A binder for this site on D,D-heptose 1,7-bisphosphate phosphatase from Candidatus Paracaedibacteraceae faced a mixed surface, built largely from loops, with aromatic rings, exposed backbone and charges of both signs. It had to cover the rings while supplying partners for the polar groups beside them. All structures and outcomes here were computed, and none has been tested experimentally.

Target sequence: MSQNKALILDRDGVINHDYGYVSAPEQFHFIDGIFDLCQVALARGYLIIVITNQSGIARGYYSIEDFERLNEWMIAQFEIHSIPISHVHFCPHHPDSNLPEFAKSCDCRKPKAGLFHQAATDYNLDLTQSIAVGDKVRDMVAAQTAGVGTRILLSSLPCDAAQYMVQSHTEIIDLLKGQE

Starting 93-residue minibinder: QRIPRNFTDEQKAEIEAFLEEFRKEPSEGAVEAFFAKFGFSAEDAAFLFPILQEIRPSESPKMAFIYVQNYARRRQDEEDDEWEEEEEEEEEQ

Backbone model:
Amino acid sequence: MSQNKALILDRDGVINHDYGYVSAPEQFHFIDGIFDLCQVALARGYLIIVITNQSGIARGYYSIEDFERLNEWMIAQFEIHSIPISHVHFCPHHPDSNLPEFAKSCDCRKPKAGLFHQAATDYNLDLTQSIAVGDKVRDMVAAQTAGVGTRILLSSLPCDAAQYMVQSHTEIIDLLKGQE
Amino acid sequence: QRIPRNFTDEQKAEIEAFLEEFRKEPSEGAVEAFFAKFGFSAEDAAFLFPILQEIRPSESPKMAFIYVQNYARRRQDEEDDEWEEEEEEEEEQ
């Protein structure tokens, strides 16, 4: 009964434009509506949590330290808008990595649900009352496997694991407001 | 020709020179025509053009090259991932 609920966001393609292997603030361009969406969600009692695959680390295109610096910068930008991010969960792995520490089989790379389960444990989430927003099929499959109750896909492509397919953050805001 | 995952120093210089001209007169057709020799399709050019156009007011050709390099890497990484998924599905069936 005292569980929390979260708006669980992918990073690339949801928070920032997905230009490919975005690893520094100068490459990071916020998508219109993301701050408004998060403010609406906070007002409705959702925690803000990010779950992101970061295979560029496994591929050697940037380091964990690069990701952590970018992550700190991103969190600071949300703080400027009065949006606390509870946590950013990430998977640095890929089976094709030439770096043994990142080539491991893992439960955290979407479409696997491991990071959703970790977030639920860490933040005492009721995933059935939570919302997942992603721009790829793998985001929706991971969220569905984890039991996330509302799954929203930012894409024109159909996806069975998504309940809503939308083209903008404004449409997500409308869905949230339509609920109450 | 397959899109290079990483460009040589000569290819990088060539791309930077193109990006210098692109900053002055952006064109999707120019992107398509120039990058065709690296194996980029019209669809690749349609994806890359708005990115290069958005960043061109504030970015040097050296910075803009990073977006091209990252796109080339992503294109090849995604093709490899799709191939692996098809092989796994066939084996499981």

The binder met the site mainly through helices 3 and 4. Each round introduced substitutions into the best design so far and was judged against it.

## Round 1

With p.Arg5Gly, the binder underperformed in silico, and the starting design was retained. This loop arginine had lain near the target's Arg59, whereas glycine made no persistent contact. Removing a like charge would ordinarily help, so the contacts did not explain the result.

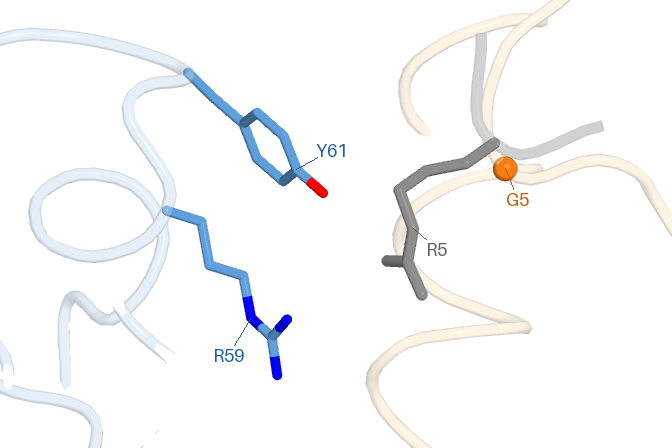
The p.Arg5Gly substitution near target Arg59 and Tyr61, with the old side chain gray, the new one orange and target residues blue. Only one of the repeated predictions is pictured each time, with dashes for its possible hydrogen bonds; some don't hold up in repeat predictions, and the text doesn't count them.

## Round 2

The combination p.Met63Leu, p.Tyr71Phe and p.Glu92Gly was expected to be a stronger binder and was carried forward. In helix 4, Met63 had rested against target Glu26, which leucine only grazed. Phe71 newly brushed target Tyr19, while position 92 stayed out of contact. These light contacts offered little explanation, and no single substitution could be credited.

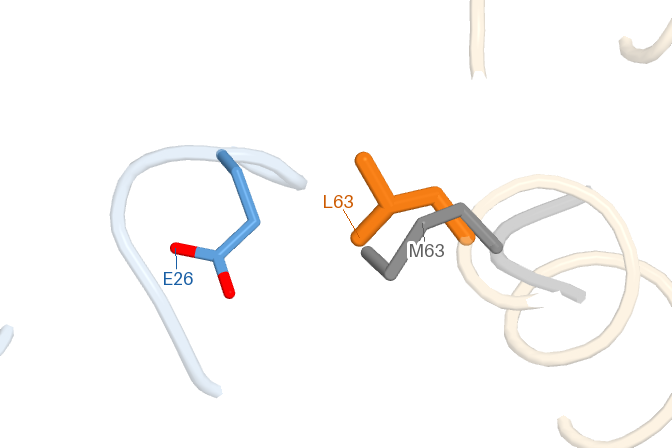
The p.Met63Leu substitution beside target Glu26.

## Round 3

A variant carrying p.Ile66Phe, p.Asp77Asn and p.Glu88Asp underperformed in silico and was dropped. Phe66 met target Gln27 more fully than isoleucine had; position 88 remained uninvolved. Asn77 kept aspartate's hydrogen bonds to target Tyr21 and Tyr61 but, being neutral, replaced its salt bridge to target Arg59 with a hydrogen bond. The binder shifted, its Trp83 reaching target Pro111 and Arg138, and lost other contacts, including its Asp81 bridge to Arg59. Lost charge pairing plausibly outweighed the new packing.

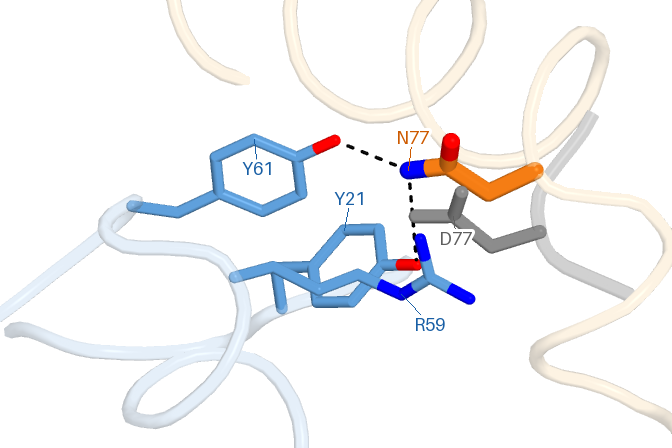
The p.Asp77Asn substitution among target Tyr21, Arg59 and Tyr61.

## Round 4

Together, p.Arg73Lys, p.Asp77Thr and p.Glu88Ser were expected to give a much weaker binder. No reliable complex was predicted. Binder Arg73 had lain against target Tyr21 and Tyr61, which Asp77 also engaged, so disturbing both may have undermined that patch. Glu88 had made no lasting contact.

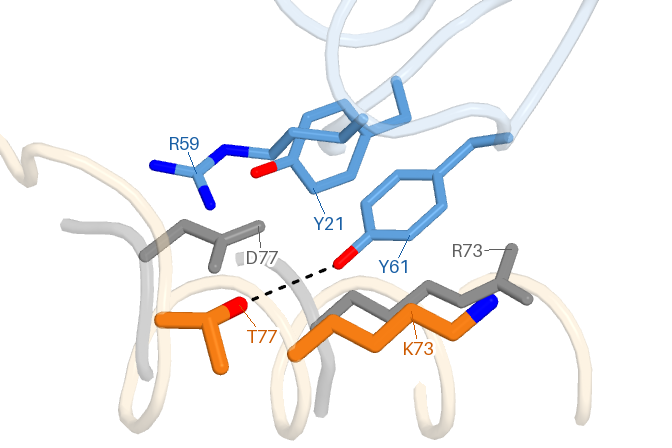
The p.Asp77Thr and p.Arg73Lys substitutions with target Tyr21, Arg59 and Tyr61.

## Round 5

Introducing p.Arg5Ala, p.Glu54Ser and p.Leu63Ala left performance in silico essentially unchanged, and the variant was not kept. Ser54, in helix 3, preserved glutamate's hydrogen bond to target Tyr19 and also nestled against it. Neither alanine engaged the target, but binder Arg56 gained contacts with target His29 and the backbone of Glu26 and Phe28, perhaps offsetting any loss.

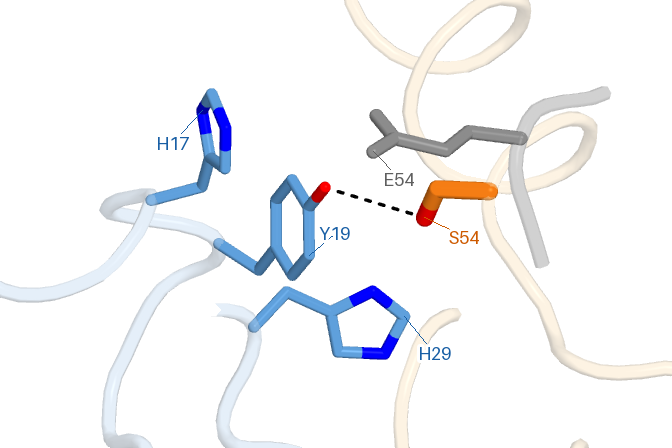
The p.Glu54Ser substitution near target His17, Tyr19 and His29.

## Round 6

The set p.Arg5Pro, p.Leu63Ile and p.Asp77Gly underperformed severely in silico. Its placement on the target was uncertain. Positions 5 and 63 had been peripheral, making Gly77 the likeliest cause: glycine has no side chain to pair with target Arg59 or the tyrosines, and it tends to destabilize helices.

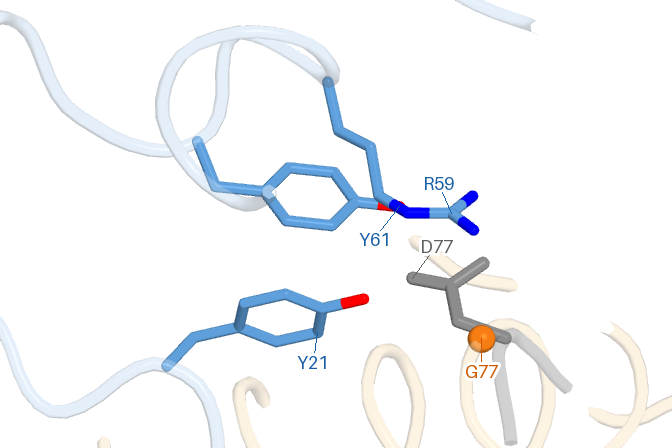
The p.Asp77Gly substitution facing target Tyr21, Arg59 and Tyr61.

## Round 7

On its own, p.Glu85Leu was expected to bind about as well as the best design so far, which stayed in place. Neither side chain at this helix 4 position engaged the target consistently, so the added hydrophobic surface apparently found no partner.

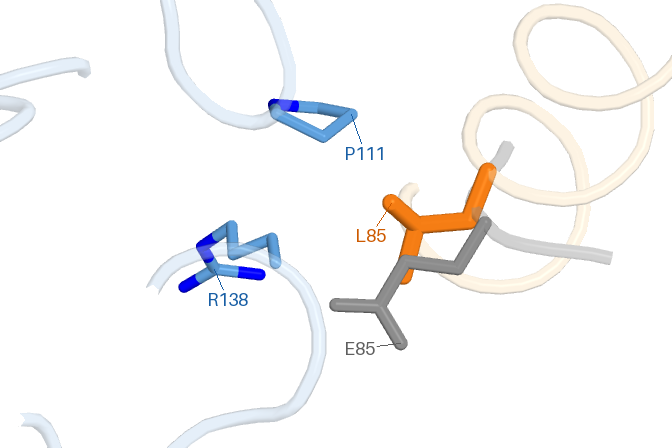
The p.Glu85Leu substitution with target Pro111 and Arg138.

## Round 8

The single substitution p.Tyr67His outperformed the best design so far in silico and was adopted. Histidine kept this helix 4 position seated against target Tyr19 and Gln27 but gave up tyrosine's hydrogen bonds to target His29 and the Glu26 backbone. Binder Ile55 and Glu59 now contacted His29, the latter through a hydrogen bond. The smaller ring may have let these neighbors close in.

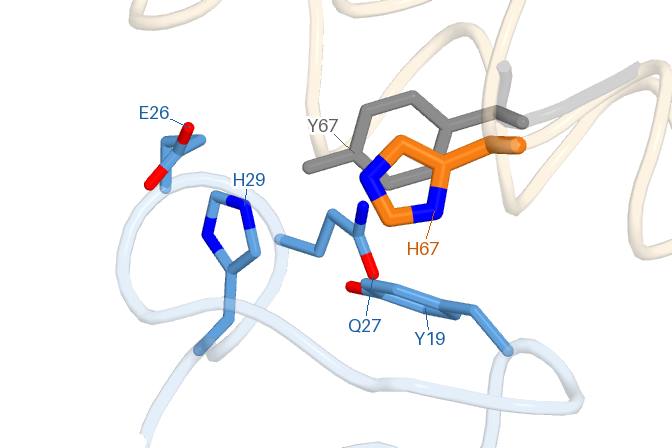
The p.Tyr67His substitution among target Tyr19, Glu26, Gln27 and His29.

## Round 9

A much weaker binder was expected from p.Glu54Gln, p.Asp77Trp and p.Glu84His. The prediction yielded no trustworthy arrangement. Binder Glu54 had hydrogen-bonded to target Tyr19, and Glu84 had sat near the like charge of target Asp96. Bulky, uncharged tryptophan probably could not replace Asp77's polar network, although its effect was not isolated.

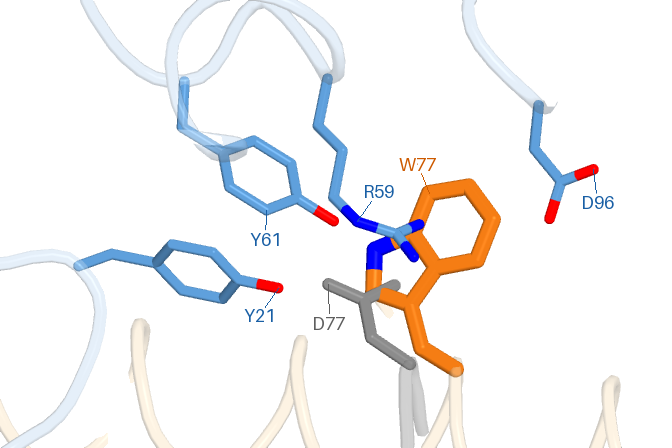
The p.Asp77Trp substitution, overlaid on the earlier design's pose, with target Tyr21, Arg59, Tyr61 and Asp96.

## Round 10

With p.Ile51Lys, p.Ile55Arg and p.Arg74His, the design underperformed heavily in silico. It could not be placed with confidence. Both helix 3 isoleucines had covered target Tyr19, while binder Arg74 had held target Asp18 through a salt bridge and a backbone hydrogen bond. Charging the nonpolar patch or shortening the arginine could each have been responsible.

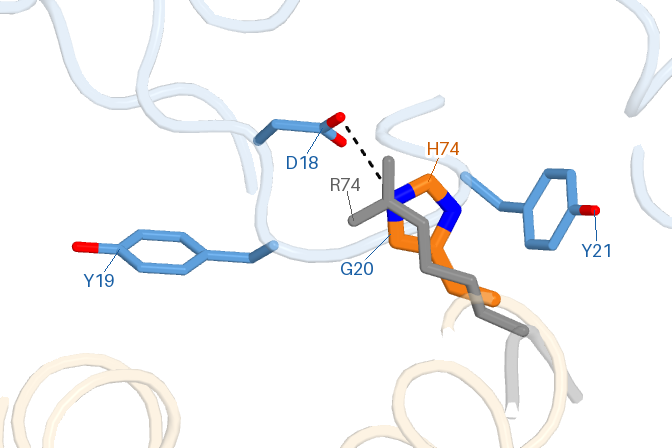
The p.Arg74His substitution beside target Asp18, Tyr19, Gly20 and Tyr21.

## Round 11

Alone, p.Asp77Tyr was expected to make a far weaker binder. No dependable binding geometry emerged, showing that a change here sufficed to disrupt the modelled interface. Tyrosine can form hydrogen bonds, but presumably was too large and lacked the charge to complement target Arg59.

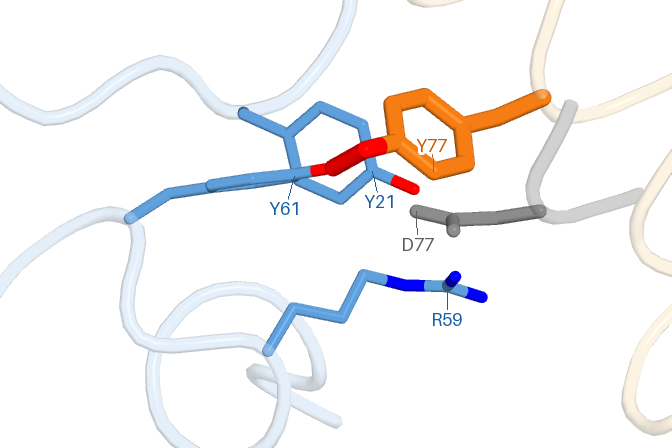
The p.Asp77Tyr substitution with target Tyr21, Arg59 and Tyr61.

## Round 12

The variant with p.Glu54Arg, p.Gln69Arg and p.Gln76Arg outperformed in silico and became the best design so far. Position 54 exchanged its hydrogen bond to target Tyr19 for packing against both Tyr19 and His17, a role suited to arginine's long chain and flat tip. Positions 69 and 76 remained out of contact, although their added charge may have contributed.

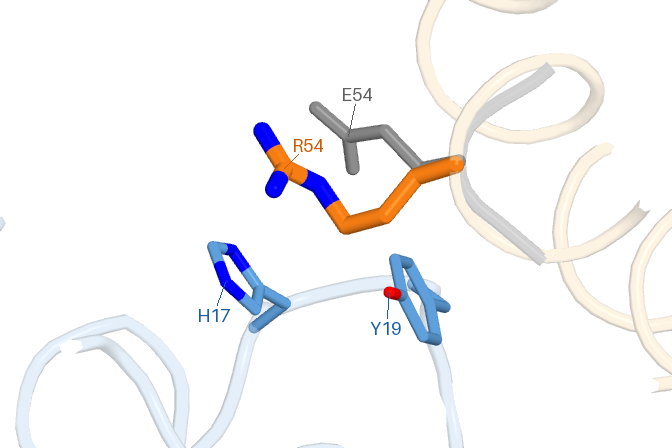
The p.Glu54Arg substitution beside target His17 and Tyr19.

## Round 13

The substitution p.Glu91Gln made no appreciable difference in silico and was not retained. Near the binder's C-terminus, neither side chain reached the target, which probably explained the tolerance.

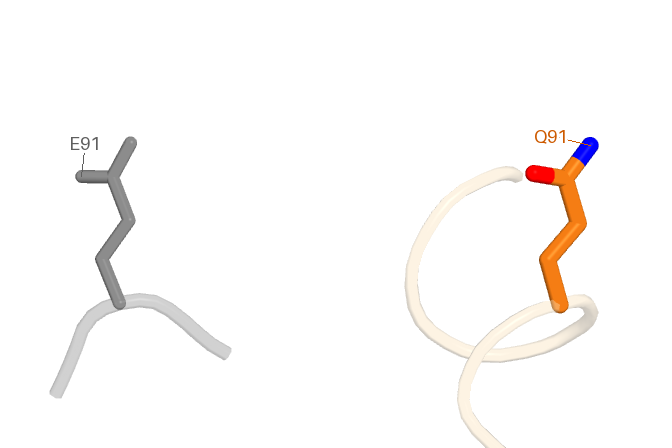
The p.Glu91Gln substitution, with the old binder overlaid on the new pose and no target residue close enough to draw.

## Round 14

Combining p.Ser58Thr, p.Arg74Lys and p.Trp83Glu produced what was expected to be a weaker binder. Lys74 preserved the salt bridge to target Asp18 but lost the hydrogen bond to its backbone and lay near target Lys136. Loop position 58 still skimmed target His29, position 83 remained unengaged, and binder Arg54 gained a hydrogen bond to target Tyr19. The pattern suggested that arginine's branched hydrogen-bonding group mattered at 74 beyond its charge.

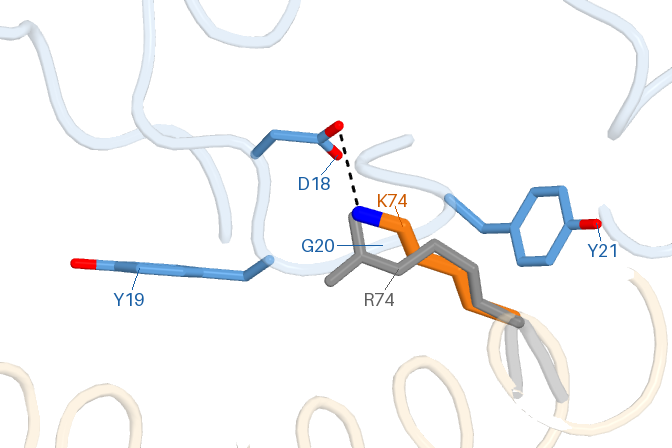
The p.Arg74Lys substitution with target Asp18, Tyr19, Gly20 and Tyr21.

## Round 15

The design bearing p.His67Leu, p.Asn70Tyr and p.Glu84Trp underperformed sharply in silico. Its docking was unresolved. Binder Asn70 had hydrogen-bonded to the backbone of target Gly20 and Tyr21, a close fit that tyrosine might have crowded. However, His67's contacts with target Tyr19 and Gln27, and Glu84's with target Pro95, were also at stake.

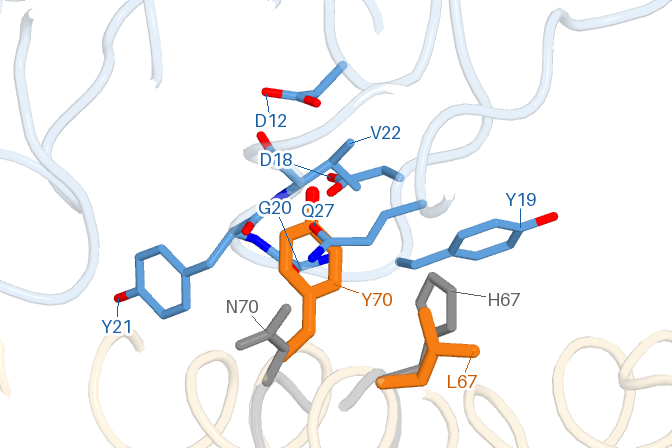
The p.Asn70Tyr and p.His67Leu substitutions, overlaid on the earlier design's pose, with target residues including Tyr19, Gly20, Tyr21 and Gln27.

## Round 16

After p.Asp77Glu, the design was expected to be a much weaker binder. Glutamate kept the salt bridge to target Arg59 and the hydrogen bond to Tyr61 but lost the one to Tyr21. Binder Arg5 also no longer lay near Arg59. One extra methylene apparently misplaced the carboxylate, implying that length mattered alongside charge.

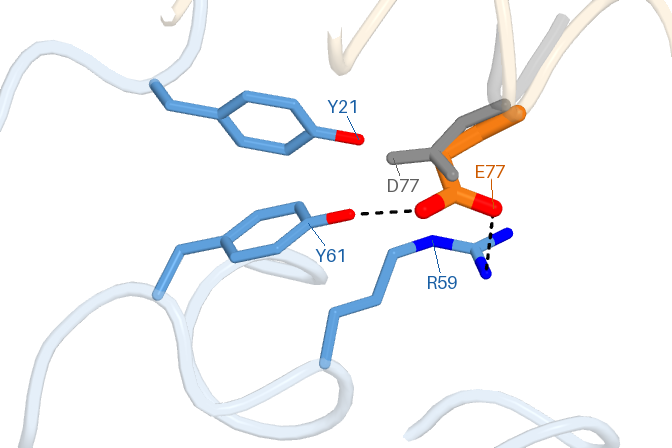
The p.Asp77Glu substitution among target Tyr21, Arg59 and Tyr61.

## The best design and the target's preferences

The round 12 design was best overall, far outperforming the start in silico with a confidently predicted interface. It carried p.Glu54Arg, p.Met63Leu, p.Tyr67His, p.Gln69Arg, p.Tyr71Phe, p.Gln76Arg and p.Glu92Gly.

Final sequence: QRIPRNFTDEQKAEIEAFLEEFRKEPSEGAVEAFFAKFGFSAEDAAFLFPILQRIRPSESPKLAFIHVRNFARRRRDEEDDEWEEEEEEEEGQ

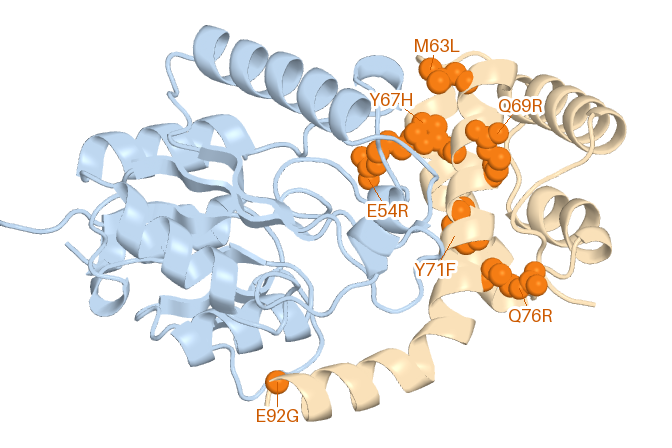
The final complex, with the target pale blue, the binder pale orange and side chains differing from the start as orange spheres.

The predictions most clearly favored aspartate at binder position 77, joining target Tyr21, Arg59 and Tyr61; every variant replacing it fared worse. They also preferred histidine to tyrosine at 67, against target Tyr19 and Gln27.

Grouped substitutions gave more tentative support for binder Arg74 at target Asp18, a compact amide at 70 against the target backbone, Arg73 across the tyrosines, nonpolar residues at 51 and 55 over target Tyr19, and Arg54 beside target His17. Binder Asp81, pairing with target Arg59 and His94, was never varied, while positions 85 and 91 tolerated the changes tried. The predictions argued against neutralizing or lengthening position 77 and, less firmly, against added bulk at 70, charges at 51 and 55, or shorter side chains at 74.